Changing an antibody Fv against a LIM zinc-binding domain-containing protein

The target is a LIM zinc-binding domain-containing protein from Agaricomycetes.

Target sequence: MCNYETEGTKYGCGHYKVTRKLTKRDCGNRYCKFSSRHARPCPHCPTCEQYLGPDFKENVVEVRQEYCTTCHYWYEGEGARPRR

Starting Fv, numbered sequentially along each chain: VH: EVQLVESGPALVKPTQTLTLTCSFSGFSLSTSRTAISWIRQPPGKALEWLALIGDRRGGDYITYSSSLKTRLTISKDTSKSQVVLTMTNMDPVDTATYYCARTTRDETTRAVYVDLWGRGTLVTVSS VL: QPVLTQPPSASGTPGQRVTISCSGSSSSNWAGGISWYQQVPGTAPKLLIYGNSNRPSGVPDRFSGSKSATSASLAISGLQSEDEADYYCAALGHDPENSWVFGGGTKLTVL

Folding the sequences together gives this model.
Amino acid sequence: MCNYETEGTKYGCGHYKVTRKLTKRDCGNRYCKFSSRHARPCPHCPTCEQYLGPDFKENVVEVRQEYCTTCHYWYEGEGARPRR
Amino acid sequence: EVQLVESGPALVKPTQTLTLTCSFSGFSLSTSRTAISWIRQPPGKALEWLALIGDRRGGDYITYSSSLKTRLTISKDTSKSQVVLTMTNMDPVDTATYYCARTTRDETTRAVYVDLWGRGTLVTVSS
Amino acid sequence: QPVLTQPPSASGTPGQRVTISCSGSSSSNWAGGISWYQQVPGTAPKLLIYGNSNRPSGVPDRFSGSKSATSASLAISGLQSEDEADYYCAALGHDPENSWVFGGGTKLTVL
């Protein structure tokens, strides 16, 4: 799988949300649609790898005190609304 | 008795829209921190989460897999105890078993997990 | 892009102890805990472990879970032939993208 260095927001729940992709680490696999080695056109698509691997570096550029909307739904009460 | 039952077509042609219905019984989405998820599994491949819907004051809580977001719509019909997923522009690689599942928060441990799975329904996309 | 990484396969002989790992990124904090699912071929997945280490009623105590800061582990002691299955970890993702995340699965072979 290919993966990236990213920038993102760290939330009060501890989750990290990507806001920008930076440096790509190319897996070199011709059956990965994100690799520069992937054929165009590819006779194996759409059966090729369609997912990125874990970020190899996370750069926190914003910190928020509130929970992300997922954790807010599960943990911060029924009536609370996510911030955008 | 708590149950989840998936229903929908077994065969879909490429480019058509798939509509799947999850009928649930023995619980309410409004009485606990609970949500219904759709999860698929192509033959011989990994589980893939698609979408989630939960009840929330002032409107539903809805999230989609980022890779499929533009093709998916999830909704619920509280009067029928049903959740409906639509997926547009079907392709042979979308051939999979589609599961309806309940995701819940445990009151004591506060863990969130899938506590109940439907049997799944195989959808084949072929011309 | 939070991902849960599992080894694609694992193996053991009857009576042995086998572990299956599940790793997130080093800065991820998987709220709600890690859960584990067993899938016997041709069947729906079933819950084995929730909240990192809790076992639901009906799951044998030879299945156990643990978690460190960035990884989780499913252990199967006293391995049996019926334990041959696919195993998935899962957790809450972050909002608004991918609010639920499965690992890639581990095929366990009993030799």
């Amino acid at each position: 799988m290919c993966n990236y260095e990213t920038e993102g927001t760290k939330y009060g729940c501890g989750h990290y949300k990507v806001t920008r992709k930076l440096t790509k680490r190319d897996c070199g696999n011709r059956y990965c649609k994100f690799s520069s080695r992937h054929a165009r056109p590819c006779p194996h698509c759409p059966t090729c790898e369609q997912y990125l691997g874990p970020d190899f570096k996370e750069n926190v550029v914003e910190v928020r005190q509130e929970y992300c909307t997922t954790c807010h739904y599960w943990y911060e009460g029924e009536g609370a609304r996510p911030r955008r | 008795e708590v149950q989840l039952v998936e229903s929908g077509p077994a065969l879909v042609k490429p480019t058509q829209t798939l509509t799947l219905t999850c009928s649930f019984s023995g619980f309410s989405l409004s009485t606990s921190r609970t949500a219904i998820s759709w999860i698929r599994q192509p033959p011989g491949k990994a589980l893939e989460w698609l979408a989630l819907i939960g009840d929330r004051r002032g409107g539903d809580y809805i999230t989609y897999s980022s890779s499929l977001k533009t093709r998916l719509t999830i909704s619920k019909d509280t009067s029928k105890s049903q959740v409906v997923l639509t997926m547009t522009n079907m392709d042979p690689v979308d051939t999979a078993t589609y599961y309806c599942a309940r995701t819940t928060r445990d009151e004591t441990t506060r863990a969130v997990y899938v506590d109940l799975w439907g049997r799944g329904t195989l959808v084949t996309v072929s011309s | 892009q939070p991902v849960l990484t599992q080894p694609p396969s694992a193996s053991g002989t009857p009576g042995q102890r086998v572990t299956i790992s599940c790793s997130g990124s080093s800065s991820s904090n998987w709220a709600g805990g890690i859960s584990w699912y067993q899938q016997v071929p041709g069947t729906a997945p079933k819950l084995l472990i929730y909240g990192n280490s809790n076992r639901p009623s009906g799951v044998p105590d030879r299945f156990s879970g643990s978690k460190s800061a960035t990884s989780a582990s499913l252990a199967i002691s006293g391995l049996q032939s019926e334990d041959e299955a696919d195993y998935y970890c899962a957790a809450l993702g972050h909002d608004p993208e991918n609010s639920w995340v499965f690992g890639g699965g581990t095929k366990l072979t009993v030799l």

All structures and binding outcomes here are computed, not measured.

The first round puts tyrosine in place of heavy Asp55, in CDR-H2, and this variant is predicted to bind more strongly. The aspartate offers only a backbone hydrogen bond to target Tyr73. Tyrosine keeps that bond, lies against target Glu78 and Arg83, and hydrogen bonds to the arginine. Heavy Ser32 also picks up target Gly79 and Arg81, while light Gly32 loses its bond to target Tyr75. The longer reach probably helps, as may removing a negative charge near a target glutamate. This becomes the parent sequence.

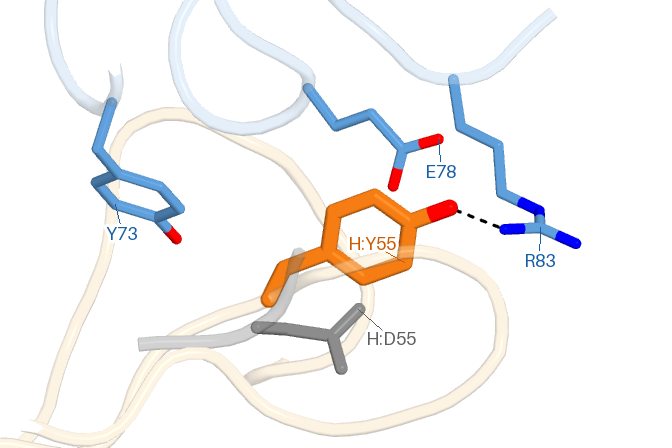
Tyrosine (orange) in place of heavy Asp55 (gray), with target Tyr73, Glu78 and Arg83 in blue. In every panel, a dashed line is a polar contact in that particular model; the discussion ignores those that don't recur across predictions.

Round two tries leucine in place of heavy Arg33, in CDR-H1. What this does, basically, is reduce predicted binding. Both side chains only graze target Trp74 and Gly79, so their own contacts don't explain it. The cost may arise next door, where heavy Ser32 gives up contacts with target Gly79 and Arg81 for one with Tyr73, even though light Gly32 regains its bond. The parent sequence stays.

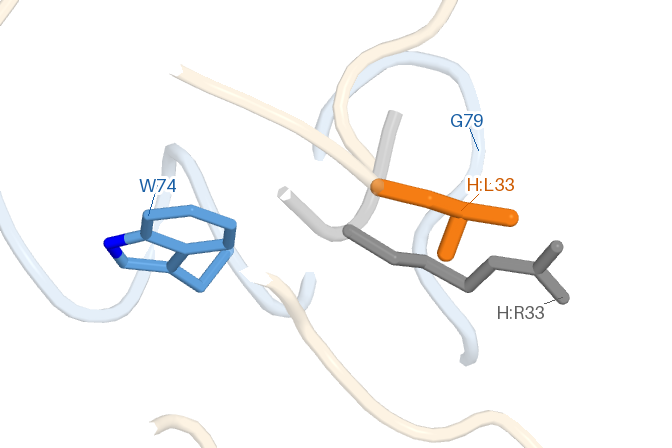
Leucine in place of heavy Arg33, with target Trp74 and Gly79.

Round three pairs leucine in place of heavy Arg33 with proline in place of light Ala31, in CDR-L1. Computed binding strength is higher than for the parent sequence. The alanine touches target Tyr75 and bonds to it through the backbone, whereas proline nestles against target Cys13, Gly14, His15 and Cys71. Light Ser27 gains contacts with target Lys10 and Glu58, though heavy Tyr55 lets go of target Arg83. Since the leucine alone is unfavorable, the credit appears to belong to proline, whose ring may both fill this patch and stiffen the loop. Both changes carry forward.

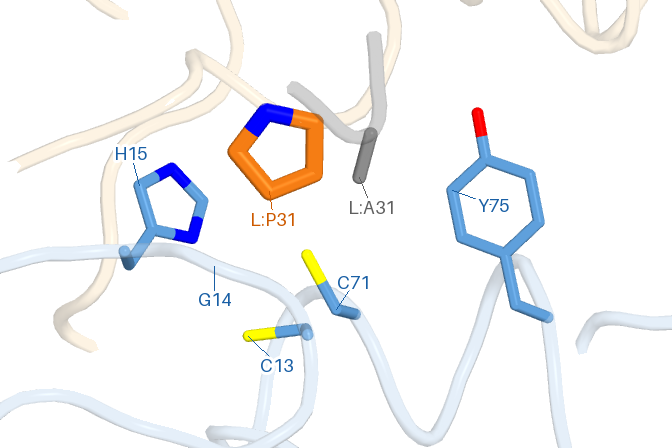
Proline in place of light Ala31, with target Cys13, Gly14, His15, Cys71 and Tyr75.

Next come aspartate in place of heavy Ser30 and proline in place of heavy Leu52. Versus the parent sequence, this is predicted to be about as good a binder. Heavy position 30 has no lasting target contact either way, and the leucine only brushes target Trp74, so there is presumably little to lose. Heavy Thr34 gains a backbone bond to target Tyr73 without evident benefit. Neither change is kept.

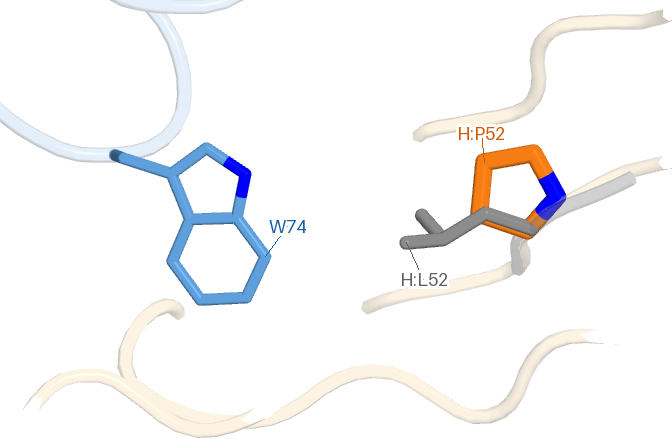
Proline in place of heavy Leu52, with target Trp74.

When aspartate in place of heavy Thr31 and leucine in place of light His94 are modeled in round five, the complex is greatly destabilized. Heavy position 31 stays off the target. Light His94, in CDR-L3, rests against target His15, Lys17 and Cys68, and leucine retains only His15. Light Ser25, Ser26 and Ser27 also lose hydrogen bonds to target Glu58 or Lys10. Losing the flat, polar histidine ring is the likelier cause, though the changes aren't separated. Both are dropped.

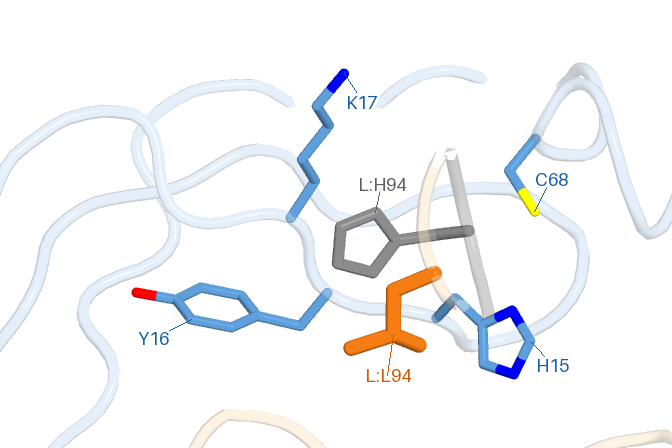
Leucine in place of light His94, with target His15, Tyr16, Lys17 and Cys68.

Round six, valine in place of heavy Ile36, is expected to leave the antibody about as able to bind. Neither residue makes steady contact with the target, and the slightly smaller hydrophobic side chain seems to disturb nothing at the interface. The parent sequence stays.

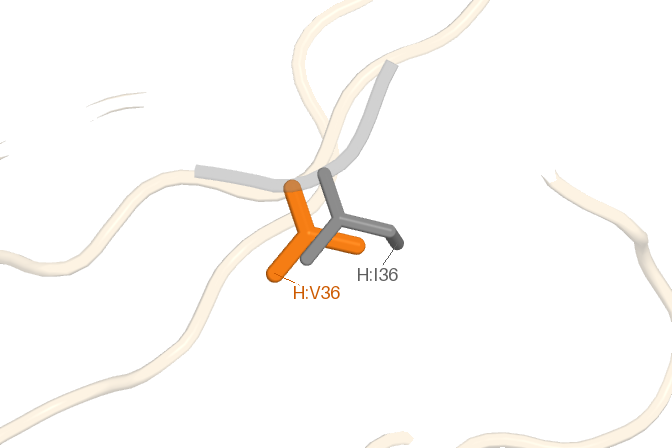
Valine in place of heavy Ile36, with no target residue near enough to show.

Round seven combines isoleucine in place of heavy Thr34, glycine in place of heavy Ala35 and tyrosine in place of heavy Thr104. The variant is predicted to bind about as strongly. Removing alanine's methyl group loosens the contact with target Trp74. Isoleucine only skims target Tyr73 and Trp74, and tyrosine loses threonine's faint touch on Trp74. These effects may be small or may cancel. None is carried forward.

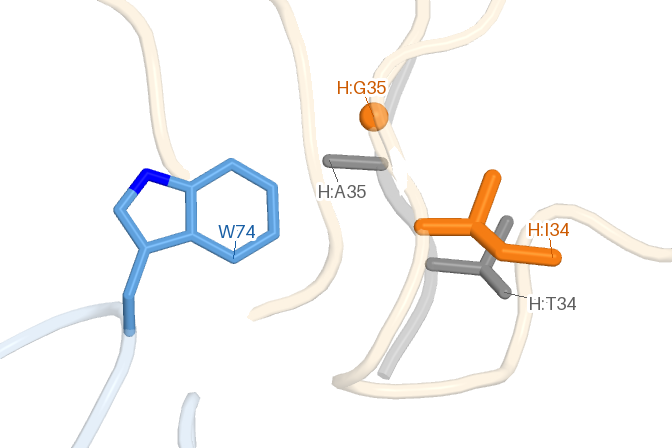
Isoleucine in place of heavy Thr34 and glycine in place of heavy Ala35, with target Trp74.

Round eight brings serine in place of heavy Glu107, isoleucine in place of light Asn29 and glutamate in place of light Asp95. What they do, basically, is cut predicted binding sharply. Light Asp95 forms a salt bridge with target Lys17, while glutamate touches the lysine without forming one. Isoleucine preserves asparagine's contacts with target Gly14, and serine loses only a glancing contact with target Arg81. My suspicion is that glutamate's extra carbon misplaces the charge, but the other changes could contribute. All are discarded.

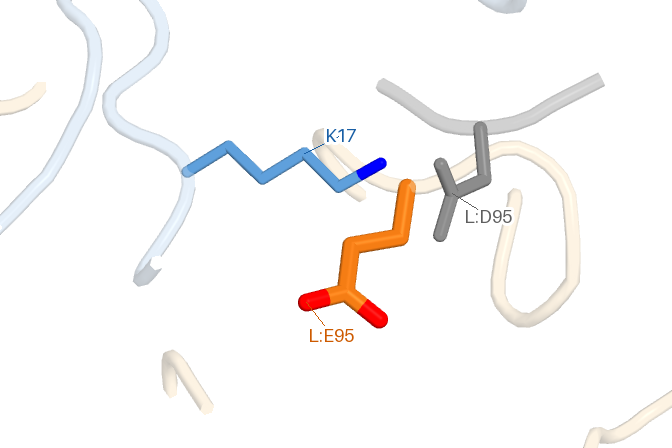
Glutamate in place of light Asp95, with target Lys17.

Round nine takes tyrosine in place of heavy Thr104 by itself, and computed binding strength seems level with the parent sequence. Both residues sit at the fringe of target Trp74, so a ring at this CDR-H3 position apparently adds no useful surface. It isn't kept.

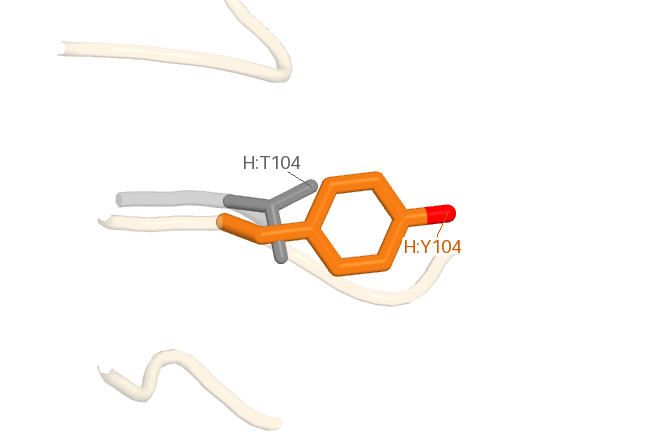
Tyrosine in place of heavy Thr104, with no target residue near enough to show.

Round ten uses isoleucine in place of heavy Arg105, leucine in place of light Asn29 and glutamate in place of light His94. Versus the parent sequence, this is predicted to be much the weaker binder. Isoleucine still lies against target Trp74 and Tyr75 but cannot make arginine's hydrogen bond to the Trp74 backbone. Leucine holds on to target Gly14. Glutamate loses target Lys17 and Cys68, despite a charge that might suit the lysine. Both a greasy and an acidic replacement for light His94 thus shed the same contacts, suggesting that its shape matters, although neither is tested alone. The parent sequence stays.

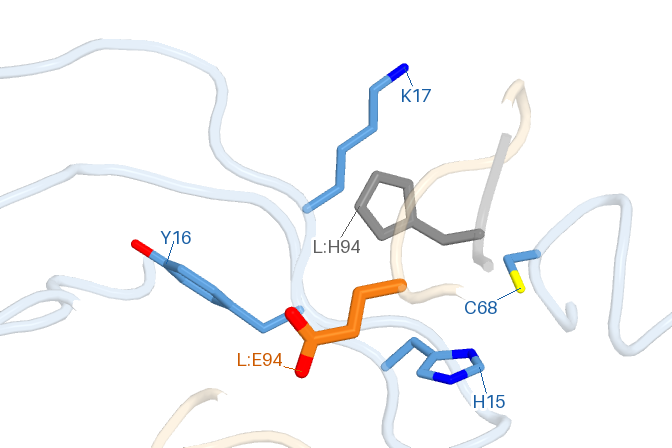
Glutamate in place of light His94, with target His15, Tyr16, Lys17 and Cys68.

When leucine in place of heavy Thr103 and alanine in place of light Ser99 are modeled in round eleven, the stability of the complex is essentially unaffected. Leucine meets target Trp74 as threonine does, while alanine keeps only a trace of serine's contact with target Thr70. Neither hydroxyl looks essential, and neither change is adopted.

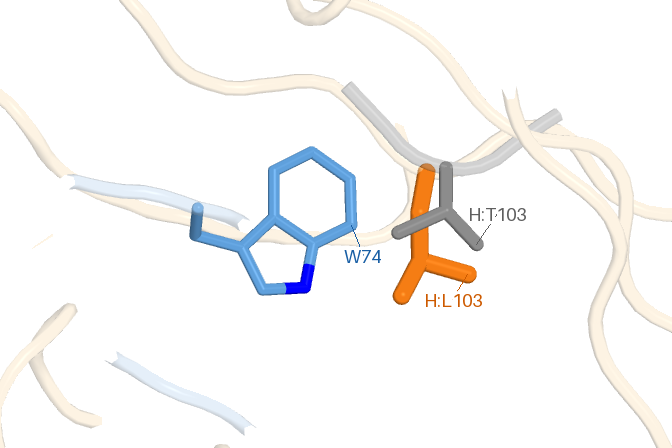
Leucine in place of heavy Thr103, with target Trp74.

Round twelve has tyrosine in place of heavy Ser32, tryptophan in place of heavy Ala35 and tyrosine in place of heavy Val112. These are expected to leave the antibody far less able to bind. In the parent sequence, the serine bonds to the backbone of target Glu78 and Gly79, the alanine abuts target Trp74, and the valine meets target Trp74 and Tyr75. The variant cannot be placed reliably on the target, so its contacts are unknown. Large rings plausibly overcrowd a snug region, but no single one can be blamed. All are dropped.

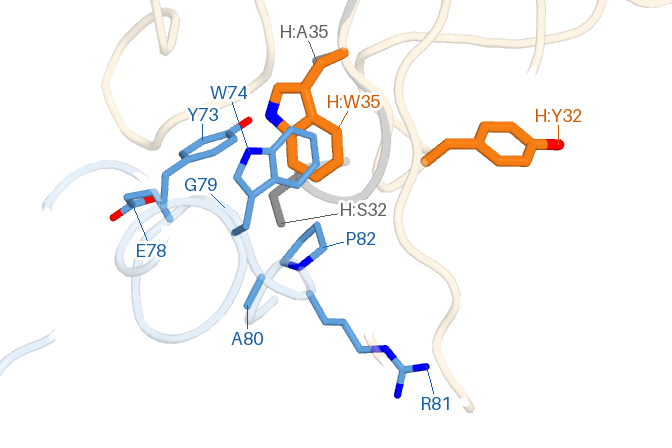
Tyrosine in place of heavy Ser32 and tryptophan in place of heavy Ala35, laid onto the parent sequence's pose, with target Tyr73, Trp74 and Glu78 through Pro82.

With tyrosine in place of heavy Arg57 and threonine in place of light Gly93, the round thirteen variant is predicted to bind far less strongly. Arginine's backbone bond to target Glu78 gives way to tyrosine contacts with target Arg81 and Pro82. Threonine keeps glycine's backbone bond to target Thr70, but light Ser26, Asn29 and Gly32 lose theirs to target Glu58, Gly14 and Tyr75. Removing a positive charge near target Glu78 could be responsible, as could a new side chain that nudges CDR-L1. Neither change is kept.

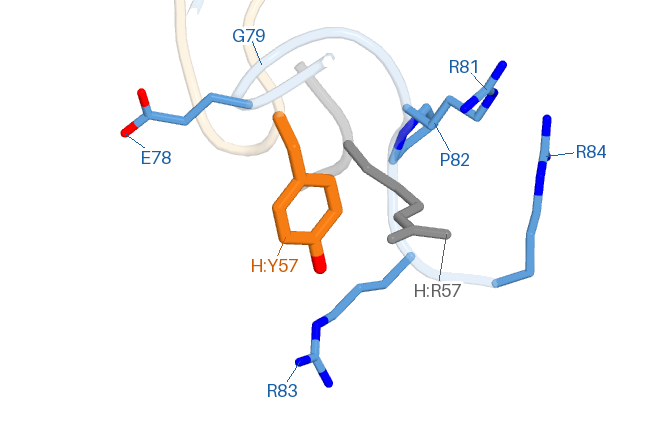
Tyrosine in place of heavy Arg57, with target Glu78, Gly79 and Arg81 through Arg84.

Round fourteen combines glutamate in place of heavy Thr31, valine in place of heavy Ile36 and threonine in place of light Asn29. Computed binding strength is higher than for the parent sequence. Unlike the threonine it replaces, glutamate just reaches target Arg83, perhaps adding a loose charge attraction. Light Thr29 retains the backbone bond and packing with target Gly14, and valine stays off the target. Heavy Leu33 gains a backbone bond to target Gly79 and contact with Ala80, while light Gly93 loses its bond to target Thr70. Valine alone is neutral, which points toward the other changes without distinguishing them. All three carry forward.

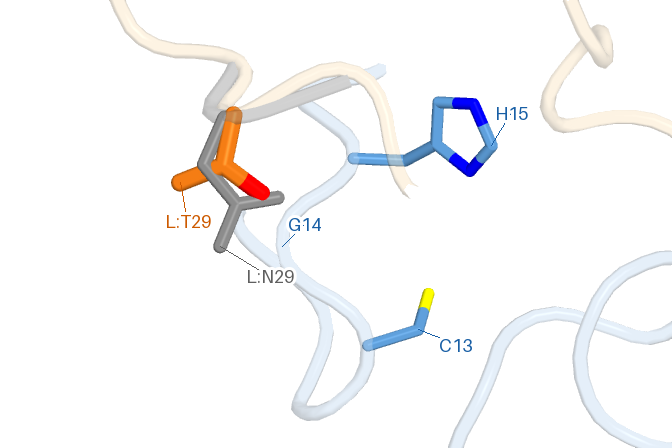
Threonine in place of light Asn29, with target Cys13, Gly14 and His15.

Round fifteen puts tryptophan in place of light Ser28. Versus the parent sequence, this is predicted to be a far weaker binder. Serine tucks against target His15, whereas tryptophan finds no stable contact. Light Ser26 also loses its hydrogen bonds to target Glu58, and light Thr5 comes off target Pro54. The indole probably doesn't fit and displaces its neighbors, and the parent sequence stays.

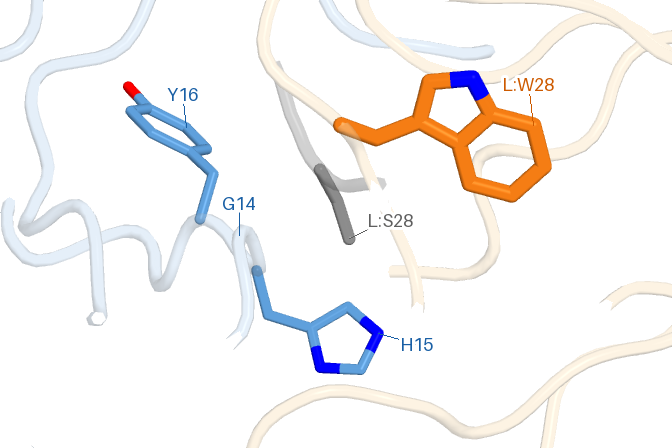
Tryptophan in place of light Ser28, with target Gly14, His15 and Tyr16.

The best design overall comes from round fourteen and carries heavy Glu31, Leu33, Val36 and Tyr55 with light Thr29 and Pro31. It is predicted to bind far better than the starting Fv, with moderate confidence in the modeled interface.

Final sequence: VH: EVQLVESGPALVKPTQTLTLTCSFSGFSLSESLTAVSWIRQPPGKALEWLALIGYRRGGDYITYSSSLKTRLTISKDTSKSQVVLTMTNMDPVDTATYYCARTTRDETTRAVYVDLWGRGTLVTVSS VL: QPVLTQPPSASGTPGQRVTISCSGSSSSTWPGGISWYQQVPGTAPKLLIYGNSNRPSGVPDRFSGSKSATSASLAISGLQSEDEADYYCAALGHDPENSWVFGGGTKLTVL

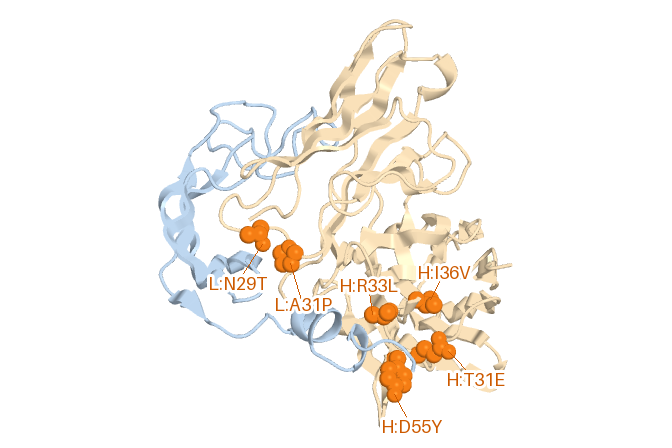
The whole final complex, with the target pale blue, the antibody pale orange and side chains that differ from the start as orange spheres.

On the heavy chain, the predictions favor a close fit around target Tyr73, Trp74 and Tyr75. That fit comes from compact side chains at heavy 32, 35 and 112, threonine or leucine at heavy 103, the ring of heavy Tyr61, and heavy Arg105 and Arg110, which both pack and hydrogen bond. Beside target Glu78, they favor tyrosine over aspartate at heavy 55, along with heavy Arg57, which forms a salt bridge to it in the final design.

On the light chain, they favor proline at 31 against target Cys13 through His15, and small polar residues from light 25 to 29 facing target Glu58, Lys10, His15 and Gly14. Histidine at light 94 and aspartate at light 95 look worth preserving next to target Lys17, though that evidence comes from combined changes.

They disfavor tryptophan at light 28, several large rings added together around the target's aromatic helix, and combinations that strip hydrogen bonds from CDR-L1. Peripheral positions such as heavy 30, 36, 52 and 104 tolerate the changes tried, with no predicted gain traceable to them.